# Nanobody edits at the surface of a VRR-NUC domain

The target was a VRR-NUC domain-containing protein from Bacillota.

Target sequence: MLEREVEKYFKEQVENTSSYCLKFTSPGTRGVPDRIVVSDRGVFFVELKRPKGGRLSPWQRRWRKKFRDLGHEVIVIHDKEGVDDFVNCYLA

Starting nanobody, numbered sequentially like the target: QVQLVESGGGLVQAGGSLRLSCAASGSLSYLLSMGWYRQAPGKQRELVAVINRLGYADYADSVEGRSTISSDNAKNTVYLQLSSLKPEDTAVYYCNAIIPYPDEGSGAQQYWGQGTQVTVSS

Co-folded model of the target and the binder:
């Protein structure tokens, strides 16, 4: 399964819950999380990776540590099962 | 209302192994992830490893290849297996959990254990 297929499925499932799945960028800064999910229950930062061999880059790991130091996780999702778990646990 | 209790620290010779445990209790339904941090004397606390609720793990460069984080969901316990230990691994190791409250608005809530000492002699 390709990373873009996970991304498409993620966006569809998030938006089916009346939540927003938005691209998150910080121009001039490498490795910020790829997506922000805005819901009536909270705001989540998500990184989508391919099922096999998908790993955080060194910049992504650095930012994950920075976020976690302030009490925020960067949620890493590799497949449809991970998308379903996220949506069911936090958005449904 | 989450408590984290670390165990498994101690004195070990270089080249040895230890398994650290972190038992979690309380309101865990929305657990996003658990992690291990360590802090050596005179140094900043550093992230060692993270595991999410589906078992996906990631590691700091300093321990990659020498450590394994895992979970036993039946016991609400996360483990850090350290092998090929070096004197520079000497630190207090802290367990950490990130658990958002879905009815309290946005953001994650962070919980810490009291730490367990690991000392690696040369």
């Amino acid at each position: 399964m390709l990373e873009r297929e996970v991304e498409k499925y993620f966006k569809e499932q998030v938006e089916n819950t009346s939540s927003y799945c938005l691209k998150f960028t910080s121009p001039g800064t490498r490795g910020v999380p790829d997506r922000i999910v805005v819901s009536d229950r909270g705001v989540f930062f998500v990184e989508l990776k391919r099922p096999k061999g998908g790993r955080l880059s060194p910049w992504q790991r650095r930012w994950r540590k920075k976020f976690r130091d302030l009490g925020h996780e960067v949620i890493v999702i590799h497949d449809k099962e991970g998308v379903d778990d996220f949506v069911n646990c936090y958005l449904a | 209302q989450v408590q984290l209790v670390e165990s498994g620290g101690g004195l070990v010779q270089a080249g040895g192994s230890l398994r650290l445990s972190c038992a979690a209790s309380g309101s865990l339904s929305y657990l996003l992830s658990m992690g291990w941090y360590r802090q050596a004397p005179g140094k900043q606390r550093e992230l060692v490893a993270v595991i999410n609720r589906l078992g996906y793990a990631d590691y700091a460069d300093s321990v990659e290849g020498r450590s394994t984080i895992s979970s036993d969901n039946a016991k609400n316990t996360v483990y850090l297996q350290l092998s090929s230990l070096k004197p520079e691994d000497t630190a207090v190791y802290y367990c950490n959990a990130i658990i958002p409250y879905p009815d309290e608005g946005s953001g994650a809530q962070q919980y810490w254990g009291q730490g367990t000492q690991v000392t690696v002699s040369s």

All structures and outcomes here came from computation, not from experimental measurement.

## CDR2 and the target's Arg61

Here is what Y59R, S106E and A108M did to the starting binder, the first baseline: they lowered its predicted affinity. Tyr59 in CDR2 had only grazed the target's Arg61. In CDR3, Ala108 had brushed the target's Gly71 and His72, and Ser106 had no steady partner. The candidate could not be placed reliably on the target, a result those slight contacts did not explain.

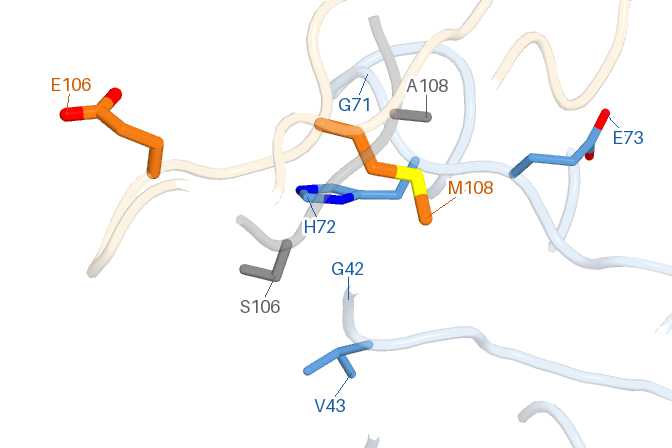
A108M and S106E near the target's Gly42, Gly71 and His72, with old side chains gray, new ones orange and target residues blue. Throughout, dashed lines are the polar contacts of just the one model drawn; a bond that most other predictions lack is treated as absent in the text.

When D58E alone was introduced into the baseline, predicted binding was greatly weakened. Asp58 in CDR2 had packed against the target's Arg61 and formed a salt bridge with it, whereas the Glu58 candidate had no dependable pose. Glutamate keeps the charge but adds a methylene, so reach probably mattered in this setting.

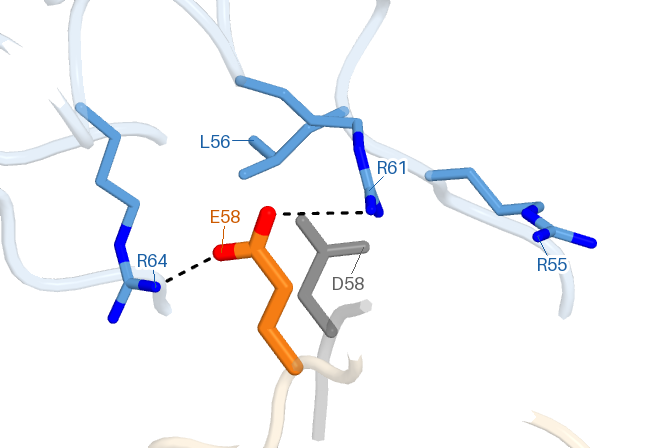
D58E beside the target's Arg55, Arg61 and Arg64.

The binder with R53K, D58S, Y59F and P100T was a far weaker predicted hit than the baseline, and its placement was uncertain. Serine could not supply Asp58's charge to the target's Arg61. However, the edits also altered Arg53, which had paired with the target's Asp85, and Pro100, which had rested on its Phe44 and Tyr90, so the blame could not be assigned.

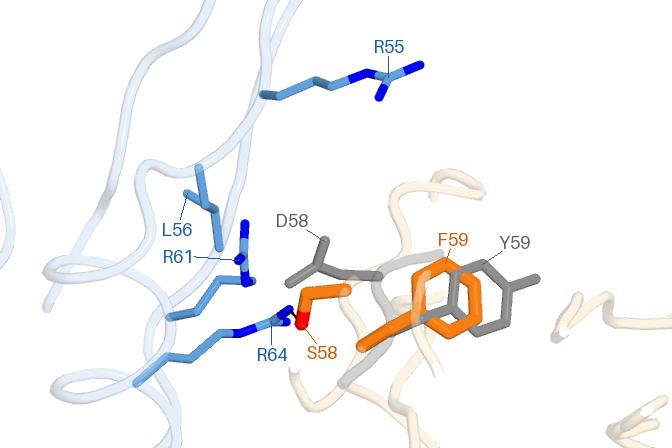
D58S and Y59F near the target's Arg55, Arg61 and Arg64.

## CDR3 and the target's loops

The combination of P100Q, P102L, D103G and A108S helped predicted binding and became the baseline. Gln100 kept proline's contact with the target's Phe44, though not with Tyr90. Leu102 packed against the target's Arg41, where proline had made no steady contact, while position 103 remained unengaged. Ser108 used its hydroxyl, which alanine lacks, to hydrogen-bond to the target's Gly71 backbone, and it also lay against His72.

Elsewhere, the binder's Leu54 gained packing on the target's Ile77 and Phe86, while Tyr30 lost its backbone hydrogen bond to the target's Tyr90. No single edit could be credited.

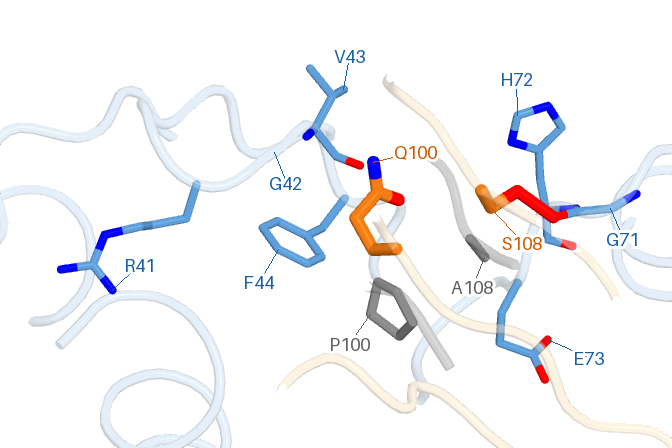
P100Q and A108S with the target's Arg41, Phe44, Gly71 and His72.

## CDR1 and neighboring contacts

Applied together, S33G, Y56R and Y59F sharply lowered predicted affinity, and no reliable pose emerged. Ser33 in CDR1 had hydrogen-bonded to the target's Arg68 and Glu73, which glycine has no side chain to do. Tyr56 in CDR2 had packed on the target's Leu56 and Val76 and bonded to the Leu56 backbone. Arginine there would bring positive charge near the target's Arg64, another possible cost.

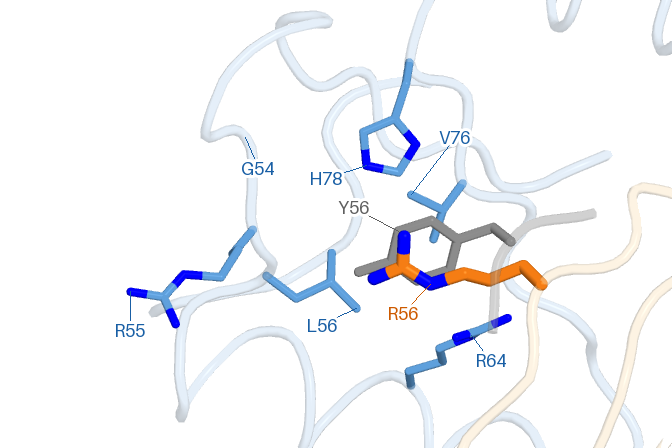
Y56R among the target's Leu56, Arg64, Val76 and His78.

When Y30S, L32S, G35L and Y59F entered the baseline, modelled binding was much weakened, again without a trustworthy pose. Leu32 had packed against the target's Phe44, Glu73 and Tyr90, a surface that small, polar serine would cover poorly. Gly35 had lain just beside the target's Arg68, where leucine might have caused crowding. Either could have contributed.

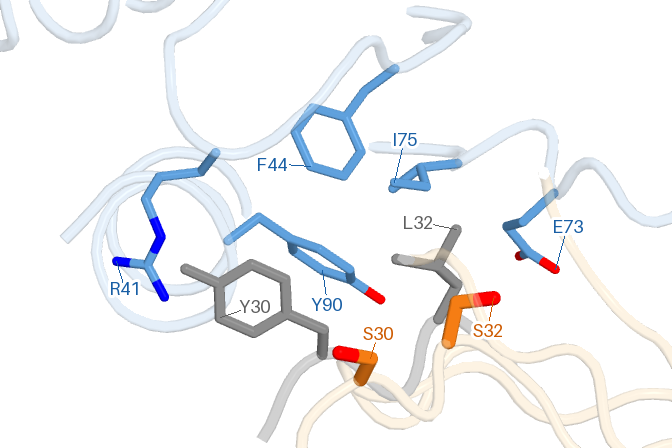
L32S and Y30S near the target's Phe44, Glu73 and Tyr90.

The candidate carrying S33N, L102M and S108H was predicted to be a far weaker hit, with no well-defined position on the target. It replaced Leu102, which had leaned on the target's Arg41, and both serines that bonded to the target, at Arg68 and Glu73 and at Gly71. Asparagine and histidine can also form hydrogen bonds, but they may have been too large for these sites.

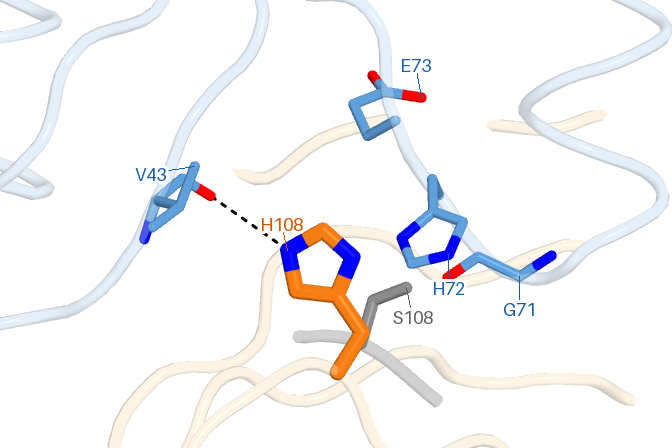
S108H beside the target's Gly71, His72 and Glu73.

## CDR2 around the target's Arg64 and Val76

The Y56D, D58E and Y101H edits were together about neutral for predicted binding, and were not kept. Asp56 traded tyrosine's packing for a salt bridge with the target's Arg64, and Glu58 paired with Arg64 and Arg68 instead of Arg61. His101, like the tyrosine before it, had no steady contact. The binder's Ser33 and Tyr37 lost their hydrogen bonds to the target's Arg68, so gains and losses may have cancelled. D58E, damaging alone, was evidently tolerated in this company.

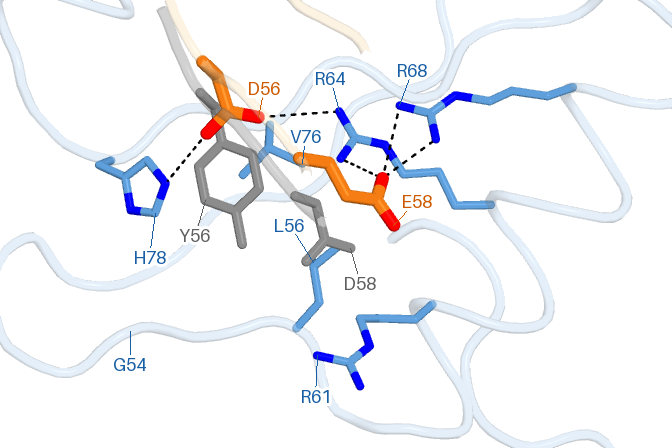
Y56D and D58E with the target's Arg61, Arg64 and Arg68.

Here is what Y30G, N52T and E104P did: they greatly raised predicted affinity, giving a new baseline. Thr52 gave up asparagine's hydrogen bond to the target's Val76 backbone, and Gly30, like Tyr30, scarcely met the target. Pro104, replacing an unengaged glutamate, just brushed the target's Asp40, while the neighboring binder residue Gly103 gained a backbone-to-backbone hydrogen bond with the target's Arg41. Proline may have steadied CDR3, but the edits were not separated, and the contacts hardly explained so large a gain.

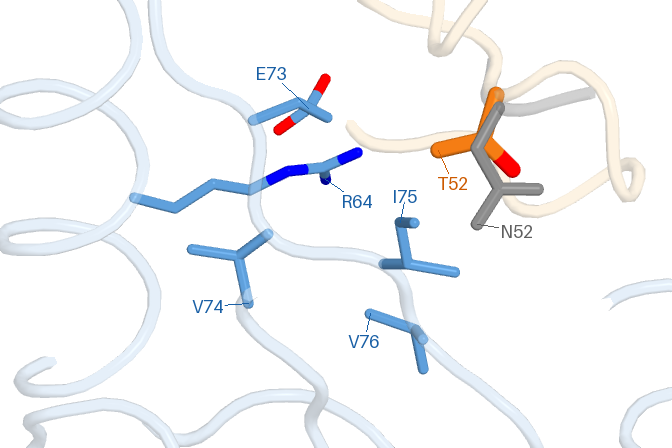
N52T near the target's Arg64, Glu73, Val74 and Val76.

## The target's Arg68 and Arg41

With S33P, L54I, I98R and Y101R introduced, predicted binding was severely weakened and the pose became unreliable. Proline removed the Ser33 hydroxyl that had bonded to the target's Arg68 and Glu73. Ile98 in CDR3 had packed across the target's Arg68, Gly71, His72 and Glu73, and arginine there would bring like charges together. Leu54, which had covered the target's Ile75, Asp85 and Phe86, changed shape as well.

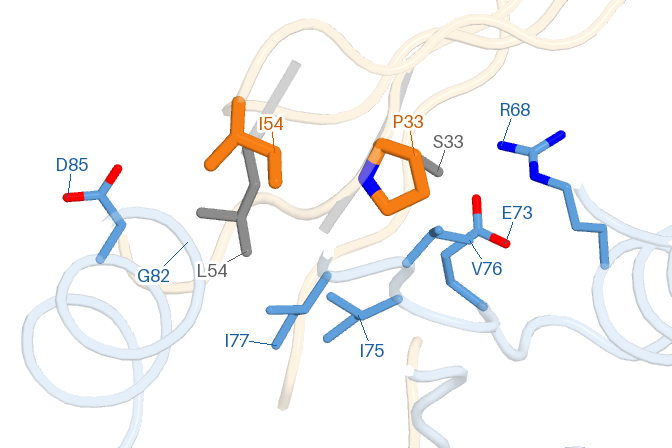
L54I and S33P, with the candidate laid onto the baseline's pose, near the target's Arg68, Glu73, Ile75 and Asp85.

The binder with G30Y, Y101F, L102K and S106R was a weaker predicted hit than the baseline. The restored Tyr30 hydrogen-bonded to the target's Arg41 and packed on it and on Tyr90. However, Lys102 kept little of leucine's packing on that arginine, and Gly103 lost its backbone bond to it. Phe101 and Arg106 offered little contact. Added positive charge may have disfavored CDR3's approach to the target's Arg41.

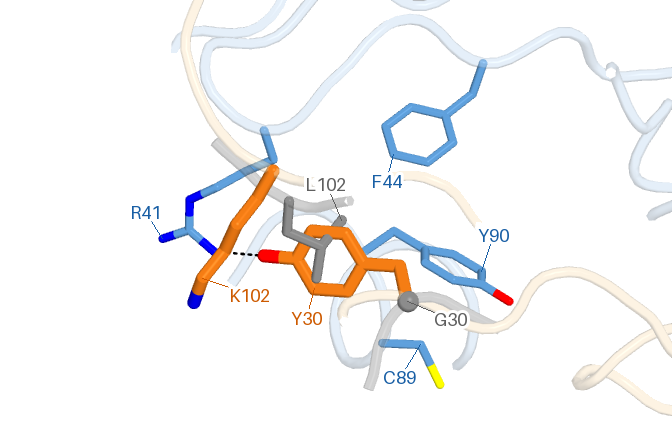
L102K and G30Y with the target's Arg41, Phe44 and Tyr90.

The T52V, N96Y, I98R and P104G edits hurt predicted binding badly. Asn96 in CDR3 had hydrogen-bonded to the target's Arg68, but Tyr96 found no steady partner, and the binder's Ser33 and Tyr37 also lost their bonds to that arginine. Arg98 reached the backbone of the target's Arg68 and Gly71 while giving up most of isoleucine's packing. Val52 packed on the target's Glu73 and Gly104 bonded to its Arg41 backbone, apparently too little to offset the disruption.

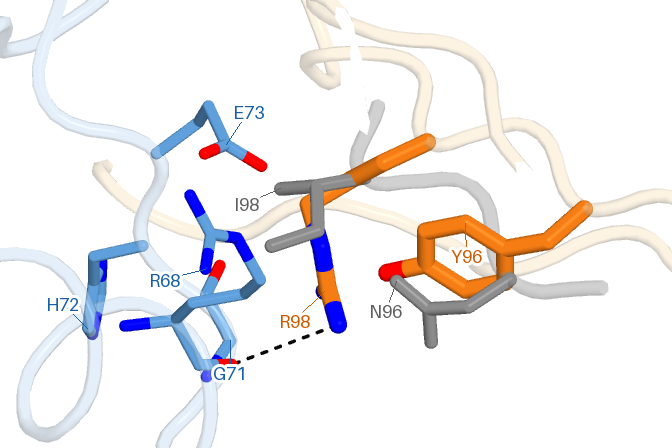
I98R and N96Y beside the target's Arg68, Gly71, His72 and Glu73.

Here is what Y101H did on its own: it raised predicted affinity, and the candidate became the baseline. Histidine, like tyrosine, only skimmed the target's Arg41. The adjacent Gln100 gained packing on the target's Gly42, while Ser108 lost a hydrogen bond to its His72. The gain belonged to this edit but was probably indirect, perhaps through the way CDR3 settled.

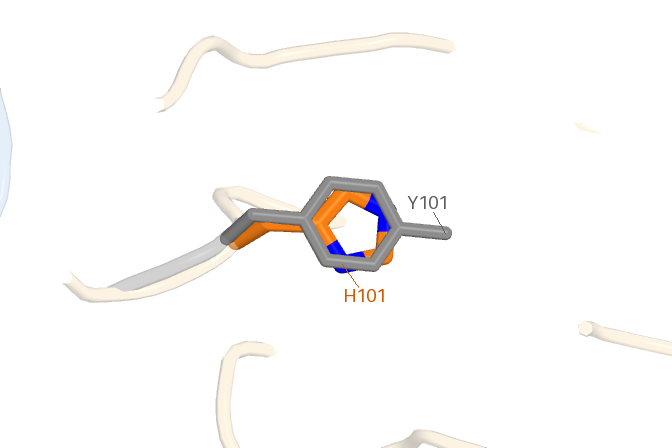
Y101H, with no target residue close enough to be drawn.

## The target's Ile75 and Phe86 patch and the wider interface

When L54D, Y59F, N96Q and L102P were introduced, predicted binding fell steeply. Asp54 abandoned leucine's packing on the target's Ile75, Asp85 and Phe86, plausibly because a carboxylate suits neither nonpolar side chains nor another acid. Pro102 kept only a glancing contact with the target's Arg41. By contrast, Gln96 retained the hydrogen bond to the target's Arg68, and Phe59 retained the one to its Arg61, which came from the binder's backbone and needed no hydroxyl.

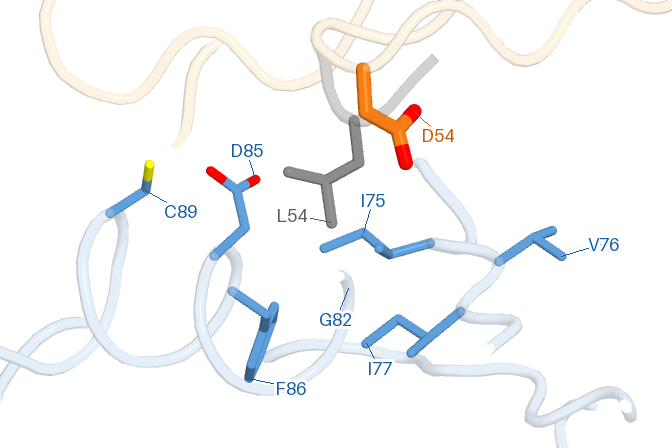
L54D against the target's Ile75, Asp85 and Phe86.

The binder with Q109R was predicted to be a hit comparable to the baseline, which stayed in place. Both glutamine and arginine at this CDR3 position only grazed the target's Gly71, so the added charge apparently had little to act on.

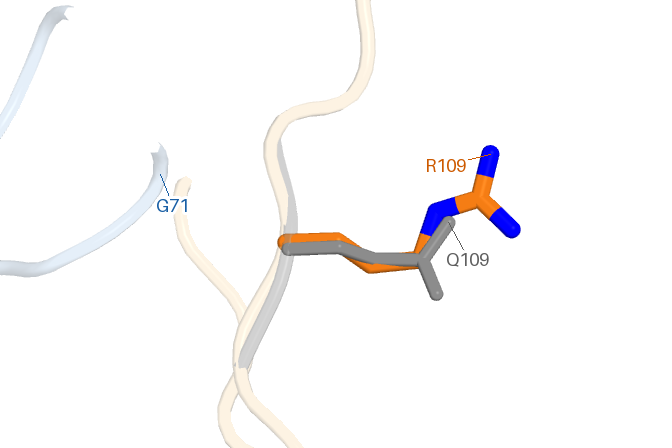
Q109R near the target's Gly71.

The set S33V, T52S, H101Y and G103R was very harmful to predicted binding. Val33 still packed on the target's Glu73 but could not form serine's hydrogen bonds, and Arg103 lost glycine's backbone bond to the target's Arg41. Ser52 made no steady contact, and Tyr101 reversed the previous gain. The binder's Asp58 also lost its salt bridge to the target's Arg61, suggesting a disturbance beyond the edited sites.

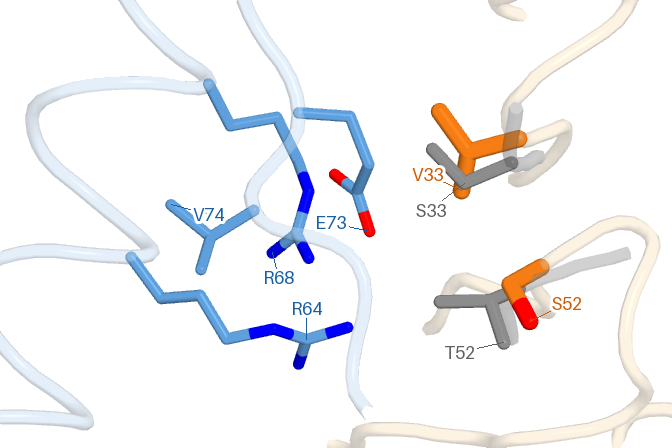
S33V and T52S with the target's Arg64, Arg68 and Glu73.

Together, V50E, L54E and G103H greatly lowered predicted affinity and shifted the pose. Val50 in CDR2 had packed on the target's Arg68. Glu50 formed salt bridges with the target's Arg64 and Arg68 but sat close to its Glu73, while Glu54 lost leucine's packing and approached the target's Asp85. Repulsion between these acids was a likely cost. His103 preserved the backbone bond to the target's Arg41, showing that glycine was not required for it.

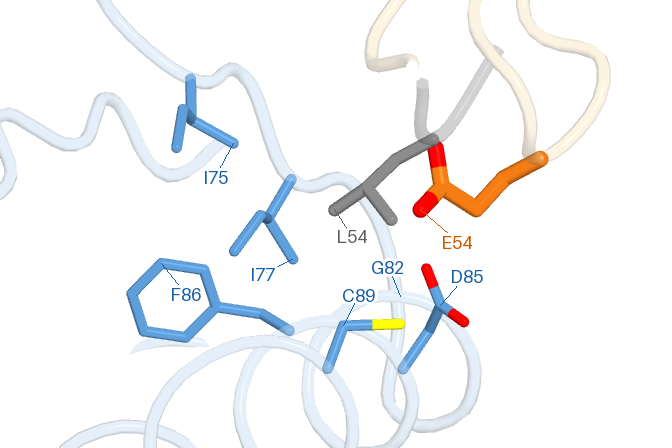
L54E beside the target's Ile75, Asp85 and Phe86.

When Y56D, H101L, L102P and G103D were introduced, modelled binding was weakened. Asp56 again paired with the target's Arg64, surrendering tyrosine's contacts with Leu56, Val76 and His78. Leu101 and Pro102 hardly reached the target's Arg41, and Asp103 lost the backbone bond there. The binder's Ser33, Tyr37 and Asn96 all lost their bonds to the target's Arg68, although Asp58 gained a salt bridge with it. The new ion pairs apparently did not repay these losses.

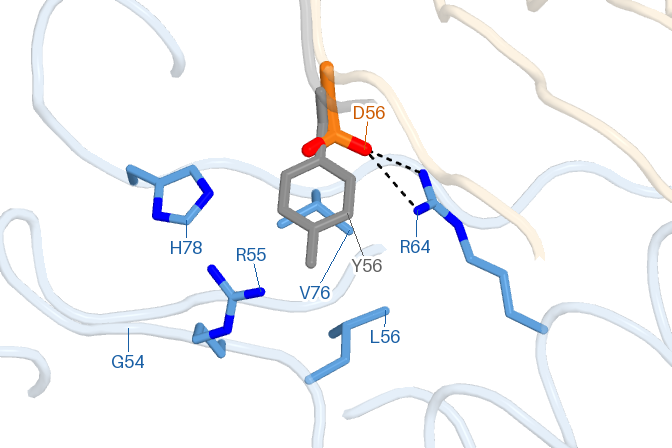
Y56D among the target's Leu56, Arg64, Val76 and His78.

The candidate with L54I, N96D and Q100L was a weaker predicted hit than the baseline. Ile54 packed on the target's Ile75, Ile77 and Asp85 but no longer on Phe86. Asp96 turned a hydrogen bond with the target's Arg68 into a salt bridge, and Leu100 kept glutamine's packing on its Gly42 and Phe44. These exchanges looked mild, but the binder's Tyr37, Tyr56 and Ser108 lost their bonds to the target's Arg68, Leu56 and Gly71, respectively, which may explain the decline.

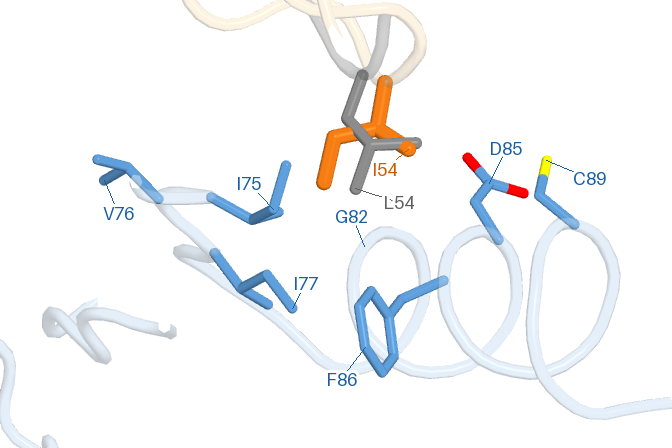
L54I with the target's Ile75, Ile77, Asp85 and Phe86.

## The interface as a whole

The best design carried Y30G, N52T, P100Q, Y101H, P102L, D103G, E104P and A108S. It was predicted to bind far better than the starting nanobody, with a confidently modelled interface.

Final sequence: QVQLVESGGGLVQAGGSLRLSCAASGSLSGLLSMGWYRQAPGKQRELVAVITRLGYADYADSVEGRSTISSDNAKNTVYLQLSSLKPEDTAVYYCNAIIQHLGPGSGSQQYWGQGTQVTVSS

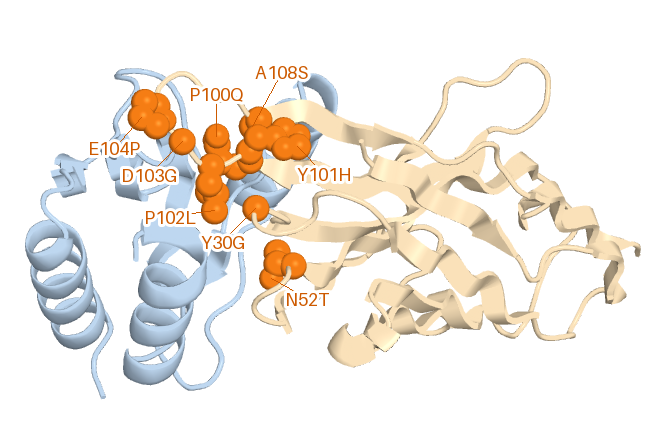
The whole final complex, with the target pale blue, the binder pale orange and the side chains that differ from the start as orange spheres.

The predictions favored surrounding the target's Arg68 with neutral hydrogen-bonding side chains at binder positions 33, 37 and 96, backed by nonpolar packing from Val50 and Ile98. Ser33 also bonded to the target's Glu73, and every candidate replacing it fared far worse, though always alongside other edits. The target's Arg61 was met by the binder's Asp58 and Asp61, and simply lengthening Asp58 was costly.

Packing was favored from Leu32 on the target's Phe44 and Tyr90, from Leu54 on its Ile75 and Phe86, and from Tyr56 on its Leu56, Val76 and His78. In CDR3, the preferred arrangement had Gln100 on the target's Gly42 and Phe44, Leu102 and the Gly103 backbone against its Arg41, and a small hydroxyl at 108 bonded to its Gly71. Histidine was preferred to tyrosine at 101 despite little direct contact.

The predictions, mostly from combined edits, argued against acids at binder position 54, arginine at 98, and trading established packing or hydrogen bonds for extra salt bridges.